# Side-chain swaps in a minibinder against a Bacillota carrier domain-containing protein

The target is a carrier domain-containing protein from a Bacillota bacterium, possibly a single domain of it.

Target sequence: MIQCHITEILHKKFGVSDKLLIARNWDEPLTGNLFRFSGVDLAYLFFELELVFEMRITSHYLDSYGFCSINSIAEIIRRCITYPQSC

Starting binder: NELIPISEEQLERIEELAEEVIERASKKNSEIAERWKILGQLILGQIKQERKGGLEAFVISKKRLKEAIRILREALDILDNDDDDDDDDDQ

Computed backbone of the complex, before any changes:
């Protein structure tokens, strides 16, 4: 499950508490009051995800502003796995 | 570290910087420029999403605001040097 990989990175690399990473919070915006990420934190997460999933995520996936929650990020990664040529 | 409501003027400033980074990076065909474009898009996307939810709900720490401005300005400086590297010549 892609979301579990994302939560592991958030915990181990970004120090997010496991109590916050439960499935009920997977639609919460990372920049919101719960997680308090900045846009710079999102950029570091983006690049870390590329390393962990061994992929390039092209900038056009960001045109819809979909890199905002654990679930929306998981959808981007799922699309990149399904259509690696588009990455 | 204090959370404050961000003003429209501060949002416009960050937005303008992010849009400039995206525009300049889009004119280049390098991996470094693509990385800076992604940074700009992530910052811009967060701001535009918060505008849909209303500015009064958008809260950011002073530290995070200064960091966003700083890194966007650094991106512009790097993108400008990548275009105009005449001082590096020892011809």
């Amino acid at each position: 499950m892609i979301q579990c990989h994302i939560t592991e990175i958030l915990h181990k690399k970004f120090g997010v508490s496991d109590k916050l990473l439960i499935a009920r919070n997977w639609d919460e915006p990372l920049t919101g009051n719960l997680f308090r990420f900045s846009g710079v934190d999102l950029a570091y997460l983006f690049f870390e995800l590329e390393l962990v999933f061994e992929m390039r995520i092209t900038s056009h996936y960001l045109d819809s502003y979909g890199f905002c929650s654990i679930n929306s990020i998981a959808e981007i990664i799922r699309r990149c796995i399904t259509y690696p040529q588009s990455c | 570290n204090e959370l404050i409501p961000i003003s429209e003027e501060q949002l416009e400033r960050i937005e303008e910087l992010a849009e400039e980074v995206i525009e300049r990076a889009s004119k280049k065909n390098s991996e470094i420029a693509e990385r800076w474009k992604i940074l700009g898009q992530l910052i811009l996307g967060q701001i535009k999403q918060e505008r849909k939810g209303g500015l009064e709900a958008f809260v950011i720490s002073k530290k995070r605001l200064k960091e966003a401005i700083r890194i966007l300005r650094e991106a512009l400086d790097i993108l400008d040097n990548d275009d105009d590297d005449d001082d590096d010549d020892d011809q």

All structures and binding outcomes here come from computation, not experiment.

## The binder's second and third helices and tail

Step 1 changes binder glutamate 50 to tyrosine, in helix 2, and isoleucine 71 to leucine, in helix 3. Their original contacts are unknown because the starting design cannot be placed reliably on the target. The variant is predicted to bind better and becomes the reference, the best design so far, on which subsequent swaps are made. Neither new residue touches the target consistently, so contacts do not explain the gain.

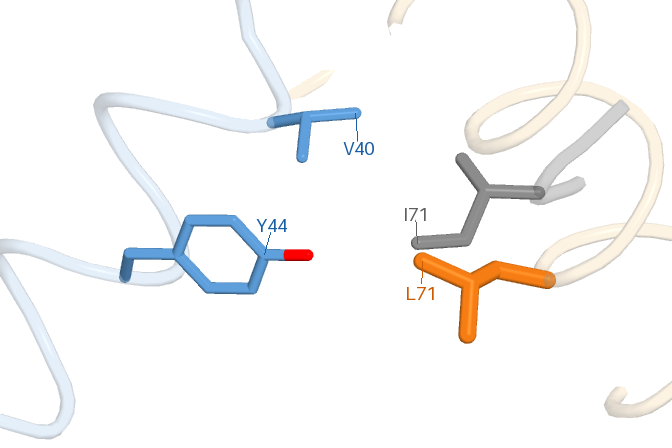
Binder isoleucine 71 to leucine near target Val40 and Tyr44, with the old side chain gray, the new one orange and target residues blue. These views use one predicted model apiece and draw its polar contacts as dashes; some don't hold up in repeat predictions, and the text doesn't count them.

Step 2 changes aspartate 90 to asparagine in the binder's tail, which has no lasting contact with the target. Predicted binding is essentially unchanged, and the reference stays. Asn90 makes no lasting contact either, so this charge probably matters little.

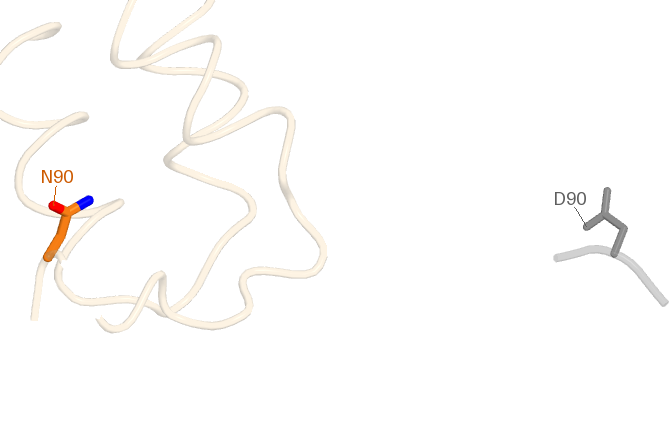
Binder aspartate 90 to asparagine, with the old binder laid onto the new pose and no target residue close enough to draw.

## The surface from target Val40 to Tyr65

Step 3 combines lysine 48 to glycine, in helix 2, with glutamate 67 to tyrosine, in helix 3. Binder Lys48 rests against target Tyr65, while Glu67 contacts target Val40 and Tyr44, hydrogen bonding to the latter. The variant is predicted to bind far worse and has no dependable placement. Glycine removes a side chain and tends to loosen helices, while tyrosine adds bulk; either could be responsible.

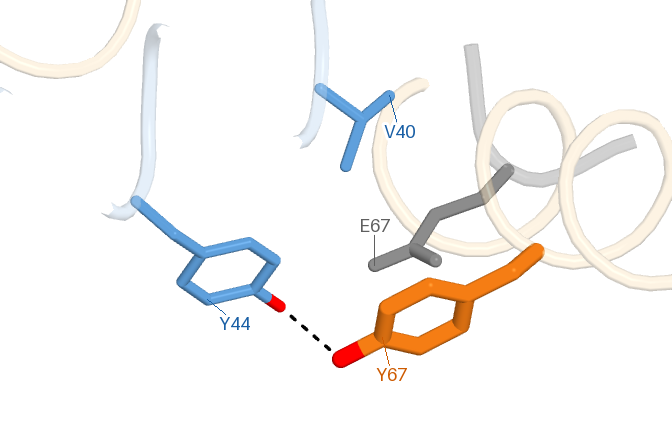
Binder glutamate 67 to tyrosine beside target Val40 and Tyr44.

Step 4 changes glutamate 34 to tyrosine and glutamine 46 to phenylalanine, both in helix 2, and arginine 64 to leucine, in helix 3. Binder Glu34 hydrogen bonds to the backbone and side chain of target Ser59. Gln46 lies against target Thr31, Ser38 and Gly39, bonding to the Gly39 backbone. Arg64 touches target Val40 and forms a salt bridge with target Asp41. Predicted binding is far worse. No reliable pose emerges, plausibly because largely hydrophobic side chains displace polar partners.

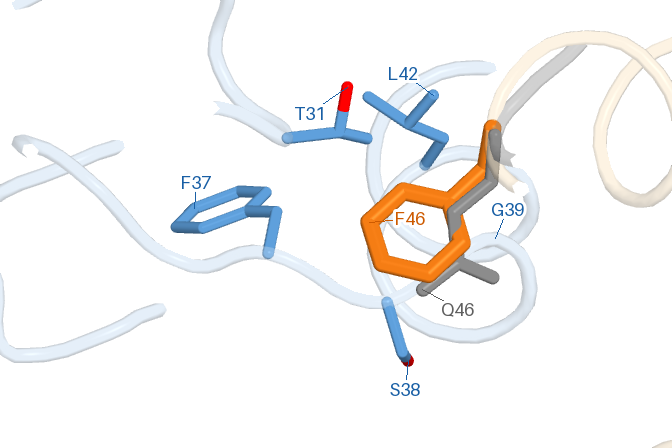
Binder glutamine 46 to phenylalanine, with the variant laid onto the earlier pose, beside target Thr31, Ser38 and Gly39.

Step 5 pairs leucine 42 to methionine with lysine 48 to glutamate. Binder Leu42, in helix 2, sits in a hydrophobic patch of target Leu42, Ala43, Phe46, Leu62 and Phe67; Lys48 meets target Tyr65. The pair is predicted to bind worse, and its position is uncertain. Flexible methionine may fill the patch less well, or glutamate may suit the tyrosine ring poorly.

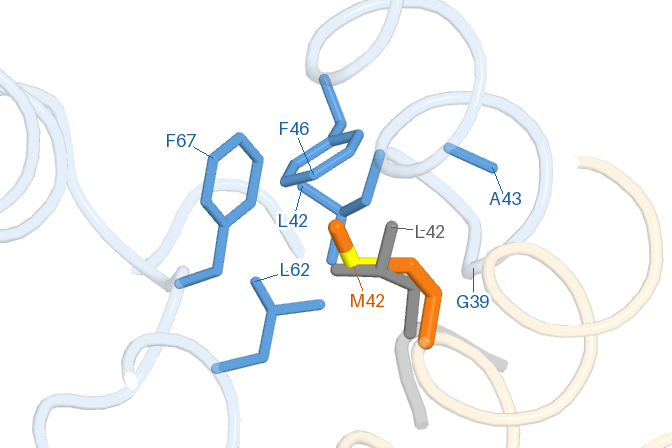
Binder leucine 42 to methionine among target Leu42, Ala43, Phe46, Leu62 and Phe67.

Step 6 changes glutamate 34 to threonine and glutamate 67 to tryptophan, replacing the binder's hydrogen-bond partners for target Ser59 and Tyr44. The prediction is for far worse binding, without a trustworthy pose. Threonine may be too short to reach the serine, or tryptophan too bulky for its site.

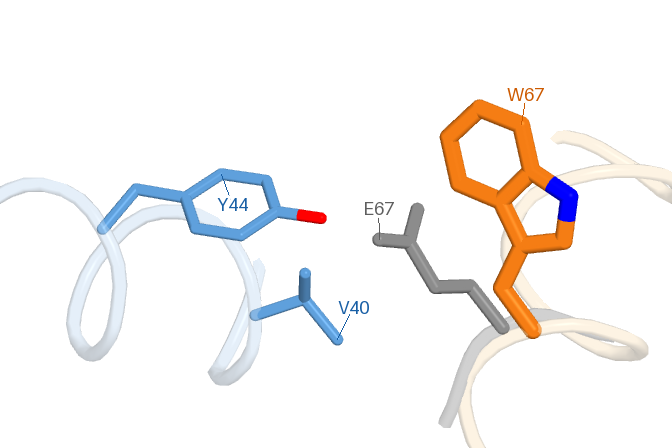
Binder glutamate 67 to tryptophan, with the variant laid onto the earlier pose, near target Val40 and Tyr44.

Step 7 makes two swaps in helix 2, isoleucine 38 to methionine and glutamine 41 to arginine. Binder Ile38 nestles against target Phe46, Ser59 and Leu62; Gln41 touches target Leu62 and hydrogen bonds to target Asp63. This variant is expected to bind far worse and cannot be placed with confidence. Although arginine could in principle pair with the aspartate, the longer side chains may fit this surface poorly.

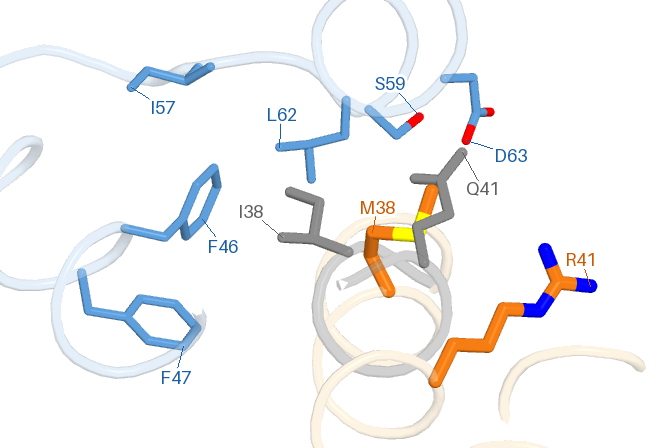
Binder isoleucine 38 to methionine and glutamine 41 to arginine, facing target Phe46, Ser59, Leu62 and Asp63.

## Target Tyr65, the Phe46 patch and the binder's first helix

Step 8 changes only lysine 48 to valine, at the contact with target Tyr65. The design is predicted to bind better and replaces the reference. Binder Val48 keeps the contact, and Gln41 gains a hydrogen bond to the target Ser59 backbone. A compact, nonpolar side chain probably suits the ring better than a long, charged one.

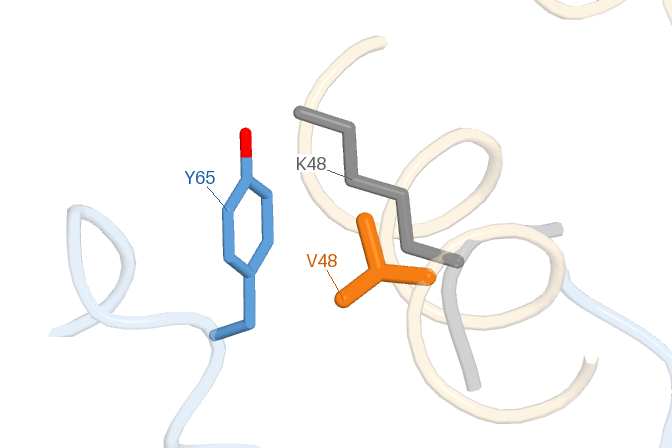
Binder lysine 48 to valine beside target Tyr65.

Step 9 changes leucine 17 to methionine in helix 1, where the leucine has no consistent target contact. Predicted binding is better, and Met17 is carried forward. It also lacks a consistent contact, so any benefit is presumably indirect, perhaps through the binder's own packing.

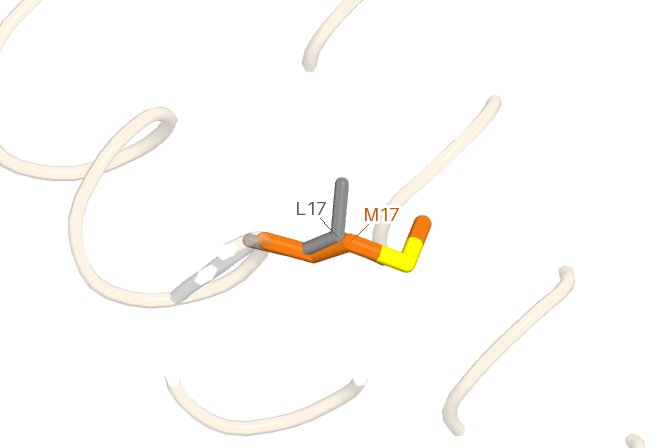
Binder leucine 17 to methionine, with no target residue close enough to draw.

Step 10 combines leucine 3 to glycine, isoleucine 38 to tyrosine and arginine 64 to lysine. Binder Leu3, in the opening loop, leans on target Arg36, and Ile38 meets target Phe46, Ser59 and Leu62. Arg64 spans target Ser38, Val40 and Asp41, retaining its salt bridge. The combination is predicted to bind far worse, with no reliable placement. Lost packing at position 3, crowding at 38 and shorter reach at 64 are all possible causes.

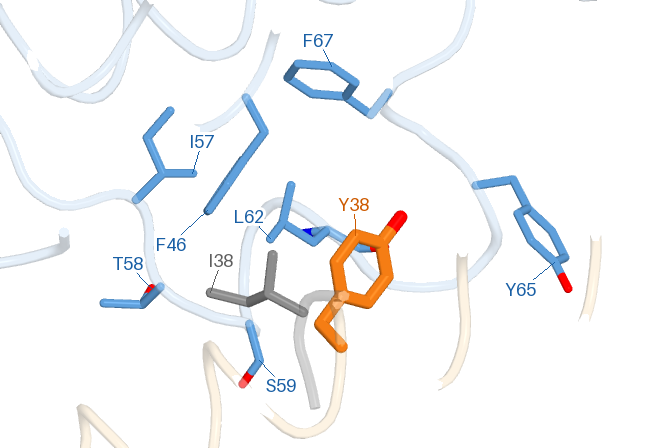
Binder isoleucine 38 to tyrosine near target Phe46, Ser59 and Leu62.

Step 11 changes leucine 39 to lysine, leucine 42 to asparagine and leucine 71 to tyrosine. Binder Leu39, in helix 2, grazes target Ala43, Leu42 fills the hydrophobic patch, and Leu71 just reaches target Val40. Far worse binding is predicted, and the pose becomes uncertain. Putting polar and charged groups against a nonpolar surface is a likely cost, though no swap is isolated.

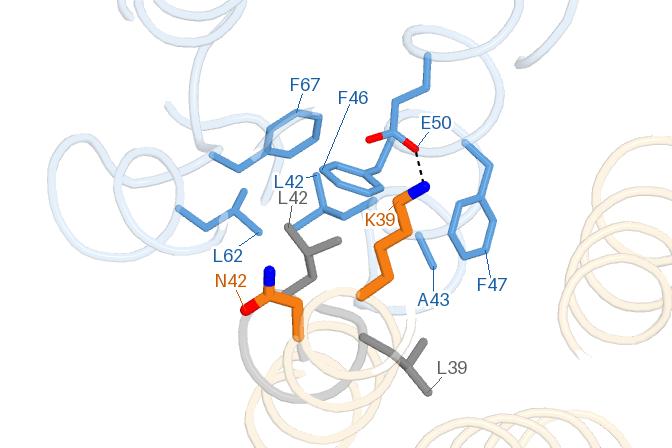
Binder leucine 42 to asparagine and leucine 39 to lysine near target Leu42, Ala43, Phe46 and Phe47.

Step 12 changes valine 48 to lysine, restoring the original residue against target Tyr65. The reversal is predicted to bind far worse. Binder Lys48 only brushes the ring, Leu44 loses it, and Glu34 and Gln41 lose some contact with target Ser59. Gains by Ile38 at target Phe47 and Glu67 at target Tyr44 apparently do not compensate.

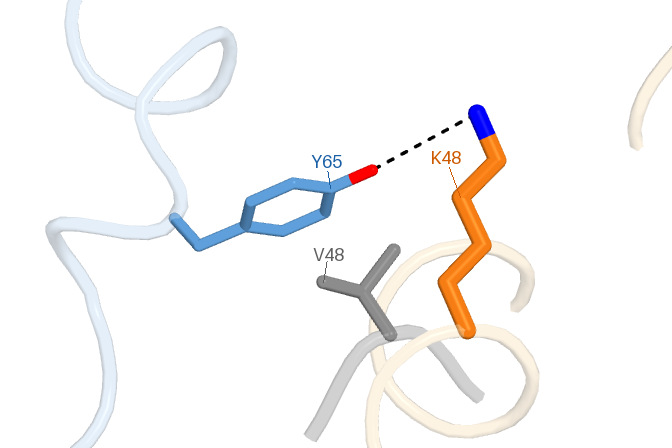
Binder valine 48 to lysine next to target Tyr65.

## Target Ser59, Phe47, Tyr65 and the Gly32 loop

Step 13 changes glutamate 34 to aspartate, shortening a side chain that both hydrogen bonds to and rests against target Ser59. Predicted binding is far worse. Binder Asp34 preserves the hydrogen bonds but not the packing, and Leu44 loses target Tyr65. In this setting, the shorter reach may shift helix 2.

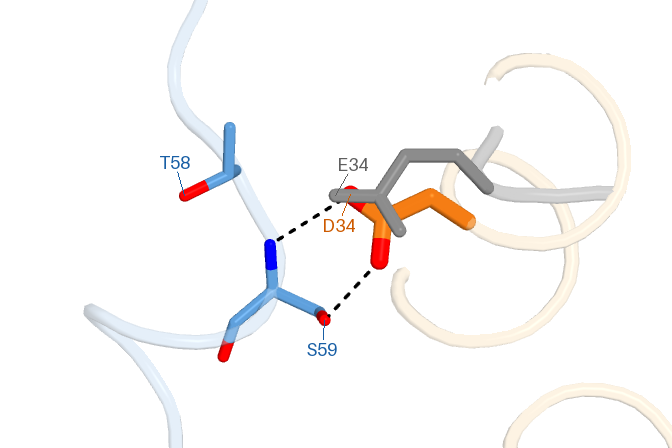
Binder glutamate 34 to aspartate beside target Thr58 and Ser59.

Step 14 changes leucine 55 to isoleucine in the loop after helix 2, where the leucine contacts target Asn33. The result is predicted to bind better and becomes the reference. Binder Ile55 lies against target Gly32, and the Gly54 backbone gains a hydrogen bond to target Asn33. Glu67 picks up packing against target Tyr44, while Gln46 loses packing against target Gly39. Isoleucine's branching may settle the loop into a better fit.

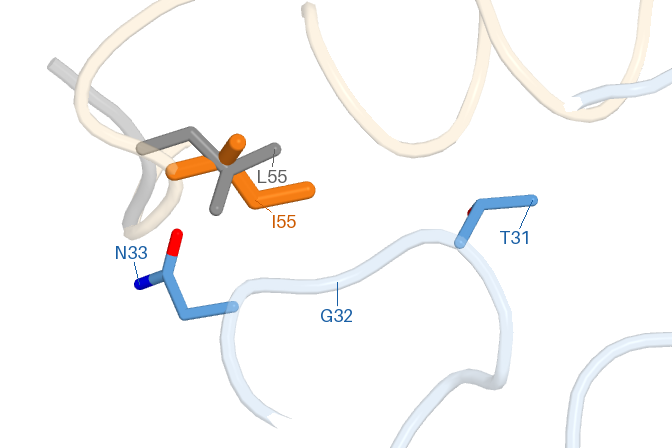
Binder leucine 55 to isoleucine near target Thr31, Gly32 and Asn33.

Step 15 applies glutamate 34 to aspartate to this reference, in which Glu34 has the same contacts with target Ser59. The swap is again predicted to bind far worse. Binder Asp34 keeps its hydrogen bonds without the packing, and Gly54 loses its bond to target Asn33. New contacts from Ile38 to target Thr58 and Gln46 to target Gly39 suggest a shifted fit.

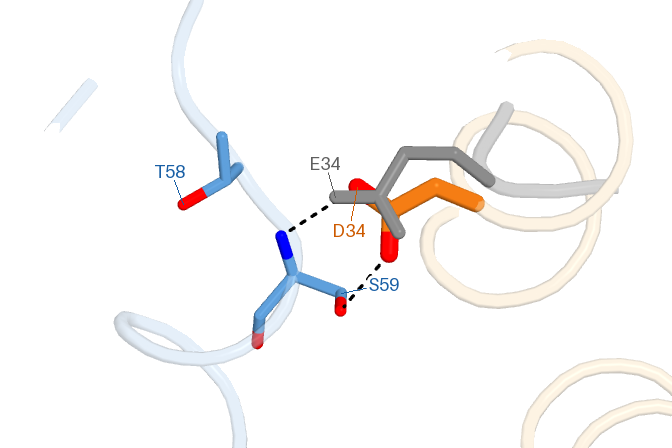
Binder glutamate 34 to aspartate facing target Thr58 and Ser59.

Step 16 changes valine 48 to lysine at target Tyr65, now with Ile55 present. Far worse binding is predicted. Binder Lys48 does rest on the ring, and Ile38, Ile43 and Leu71 gain contacts, but Leu44 loses target Tyr65 and Gln49 loses target Pro29. As in step 12, lysine seems to disturb neighboring packing.

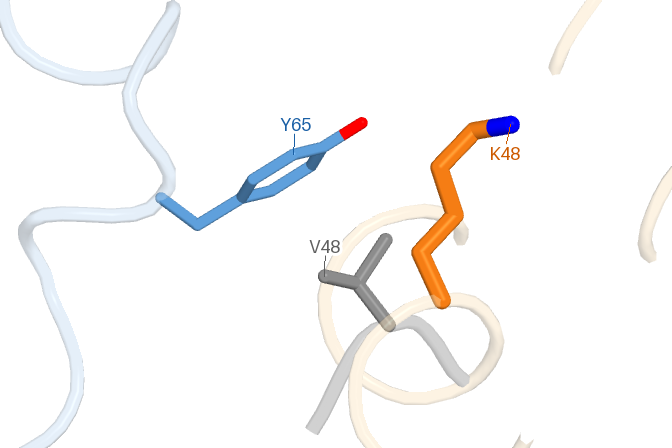
Binder valine 48 to lysine alongside target Tyr65.

Step 17 combines glutamate 2 to proline, glutamate 34 to aspartate and leucine 39 to isoleucine. Binder Glu2, in the opening loop, has no lasting target contact, Glu34 holds target Ser59, and Leu39 skims target Ala43. The variant is predicted to bind better, and all three swaps enter the reference.

Pro2 makes no lasting contact, Ile39 reaches target Phe47, and Asp34 now both bonds to and packs against target Ser59. Binder Lys37 gains a salt bridge with target Asp63 and Ile38 meets target Thr58, while Glu67 loses packing against target Tyr44. The accompanying swaps may position the helix to accommodate aspartate, but none can be credited alone.

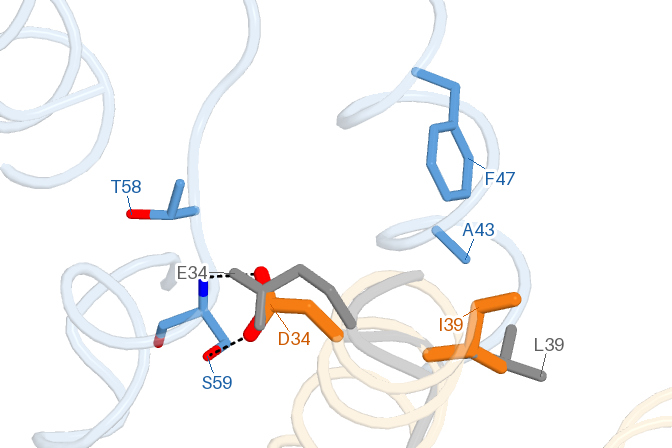
Binder glutamate 34 to aspartate and leucine 39 to isoleucine near target Ala43, Phe47, Thr58 and Ser59.

Step 18 changes isoleucine 39 to valine at the contact with target Phe47. The variant is predicted to bind worse, so Ile39 stays. Binder Val39 still touches the ring, and contacts with target Val40 and Tyr44 appear elsewhere, but Gly54 loses target Asn33 and Val59 loses target Arg36. The smaller side chain may cover the ring less fully and let the binder shift.

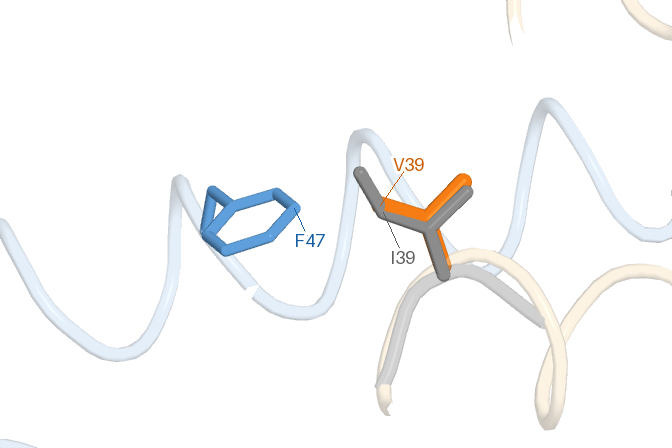
Binder isoleucine 39 to valine beside target Phe47.

## The interface as a whole

The best design is that of step 17, carrying Pro2, Met17, Asp34, Ile39, Val48, Tyr50, Ile55 and Leu71. It is predicted to bind far better than the start, with a confidently modelled interface.

Final binder: NPLIPISEEQLERIEEMAEEVIERASKKNSEIADRWKIIGQLILGQIVQYRKGGIEAFVISKKRLKEAIRLLREALDILDNDDDDDDDDDQ

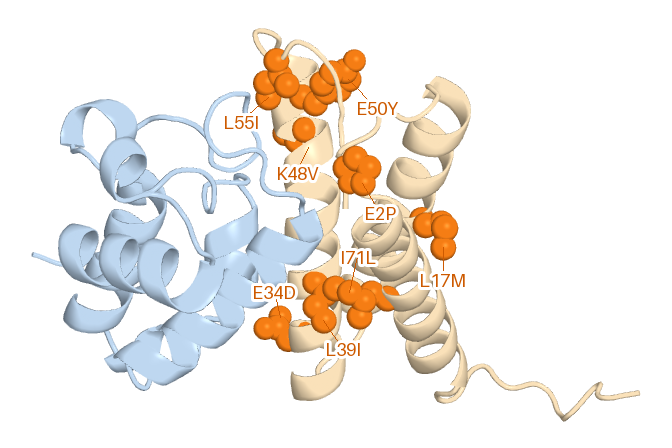
The final complex, with the target pale blue, the binder pale orange and side chains that differ from the start as orange spheres.

The predictions favor an aliphatic face on binder helix 2: Leu42 in the hydrophobic patch, Ile38 against target Phe46, Ile39 against target Phe47, and Leu44 and Val48 against target Tyr65. In the following loop, Ile55 suits target Gly32. Single swaps support the choices at 39, 48 and 55; evidence for 38 and 42 comes only from combined swaps.

Polar partners surround this face in the model. Binder Glu31 and Arg35 pair with target Arg56 and Glu50, Lys37 and Gln41 engage target Asp63, Gln46 bonds to the target Gly39 backbone, and Arg64 pairs with target Asp41. Binder position 34 appears to need an acidic side chain that both bonds to and packs against target Ser59, with aspartate doing well only alongside Pro2 and Ile39.

The predictions disfavor lysine at binder position 48, valine in place of Ile39, and shortening Glu34 on its own. More tentatively, they argue against polar residues at 39 and 42, and against aromatic rings at 34, 38, 46 and 67.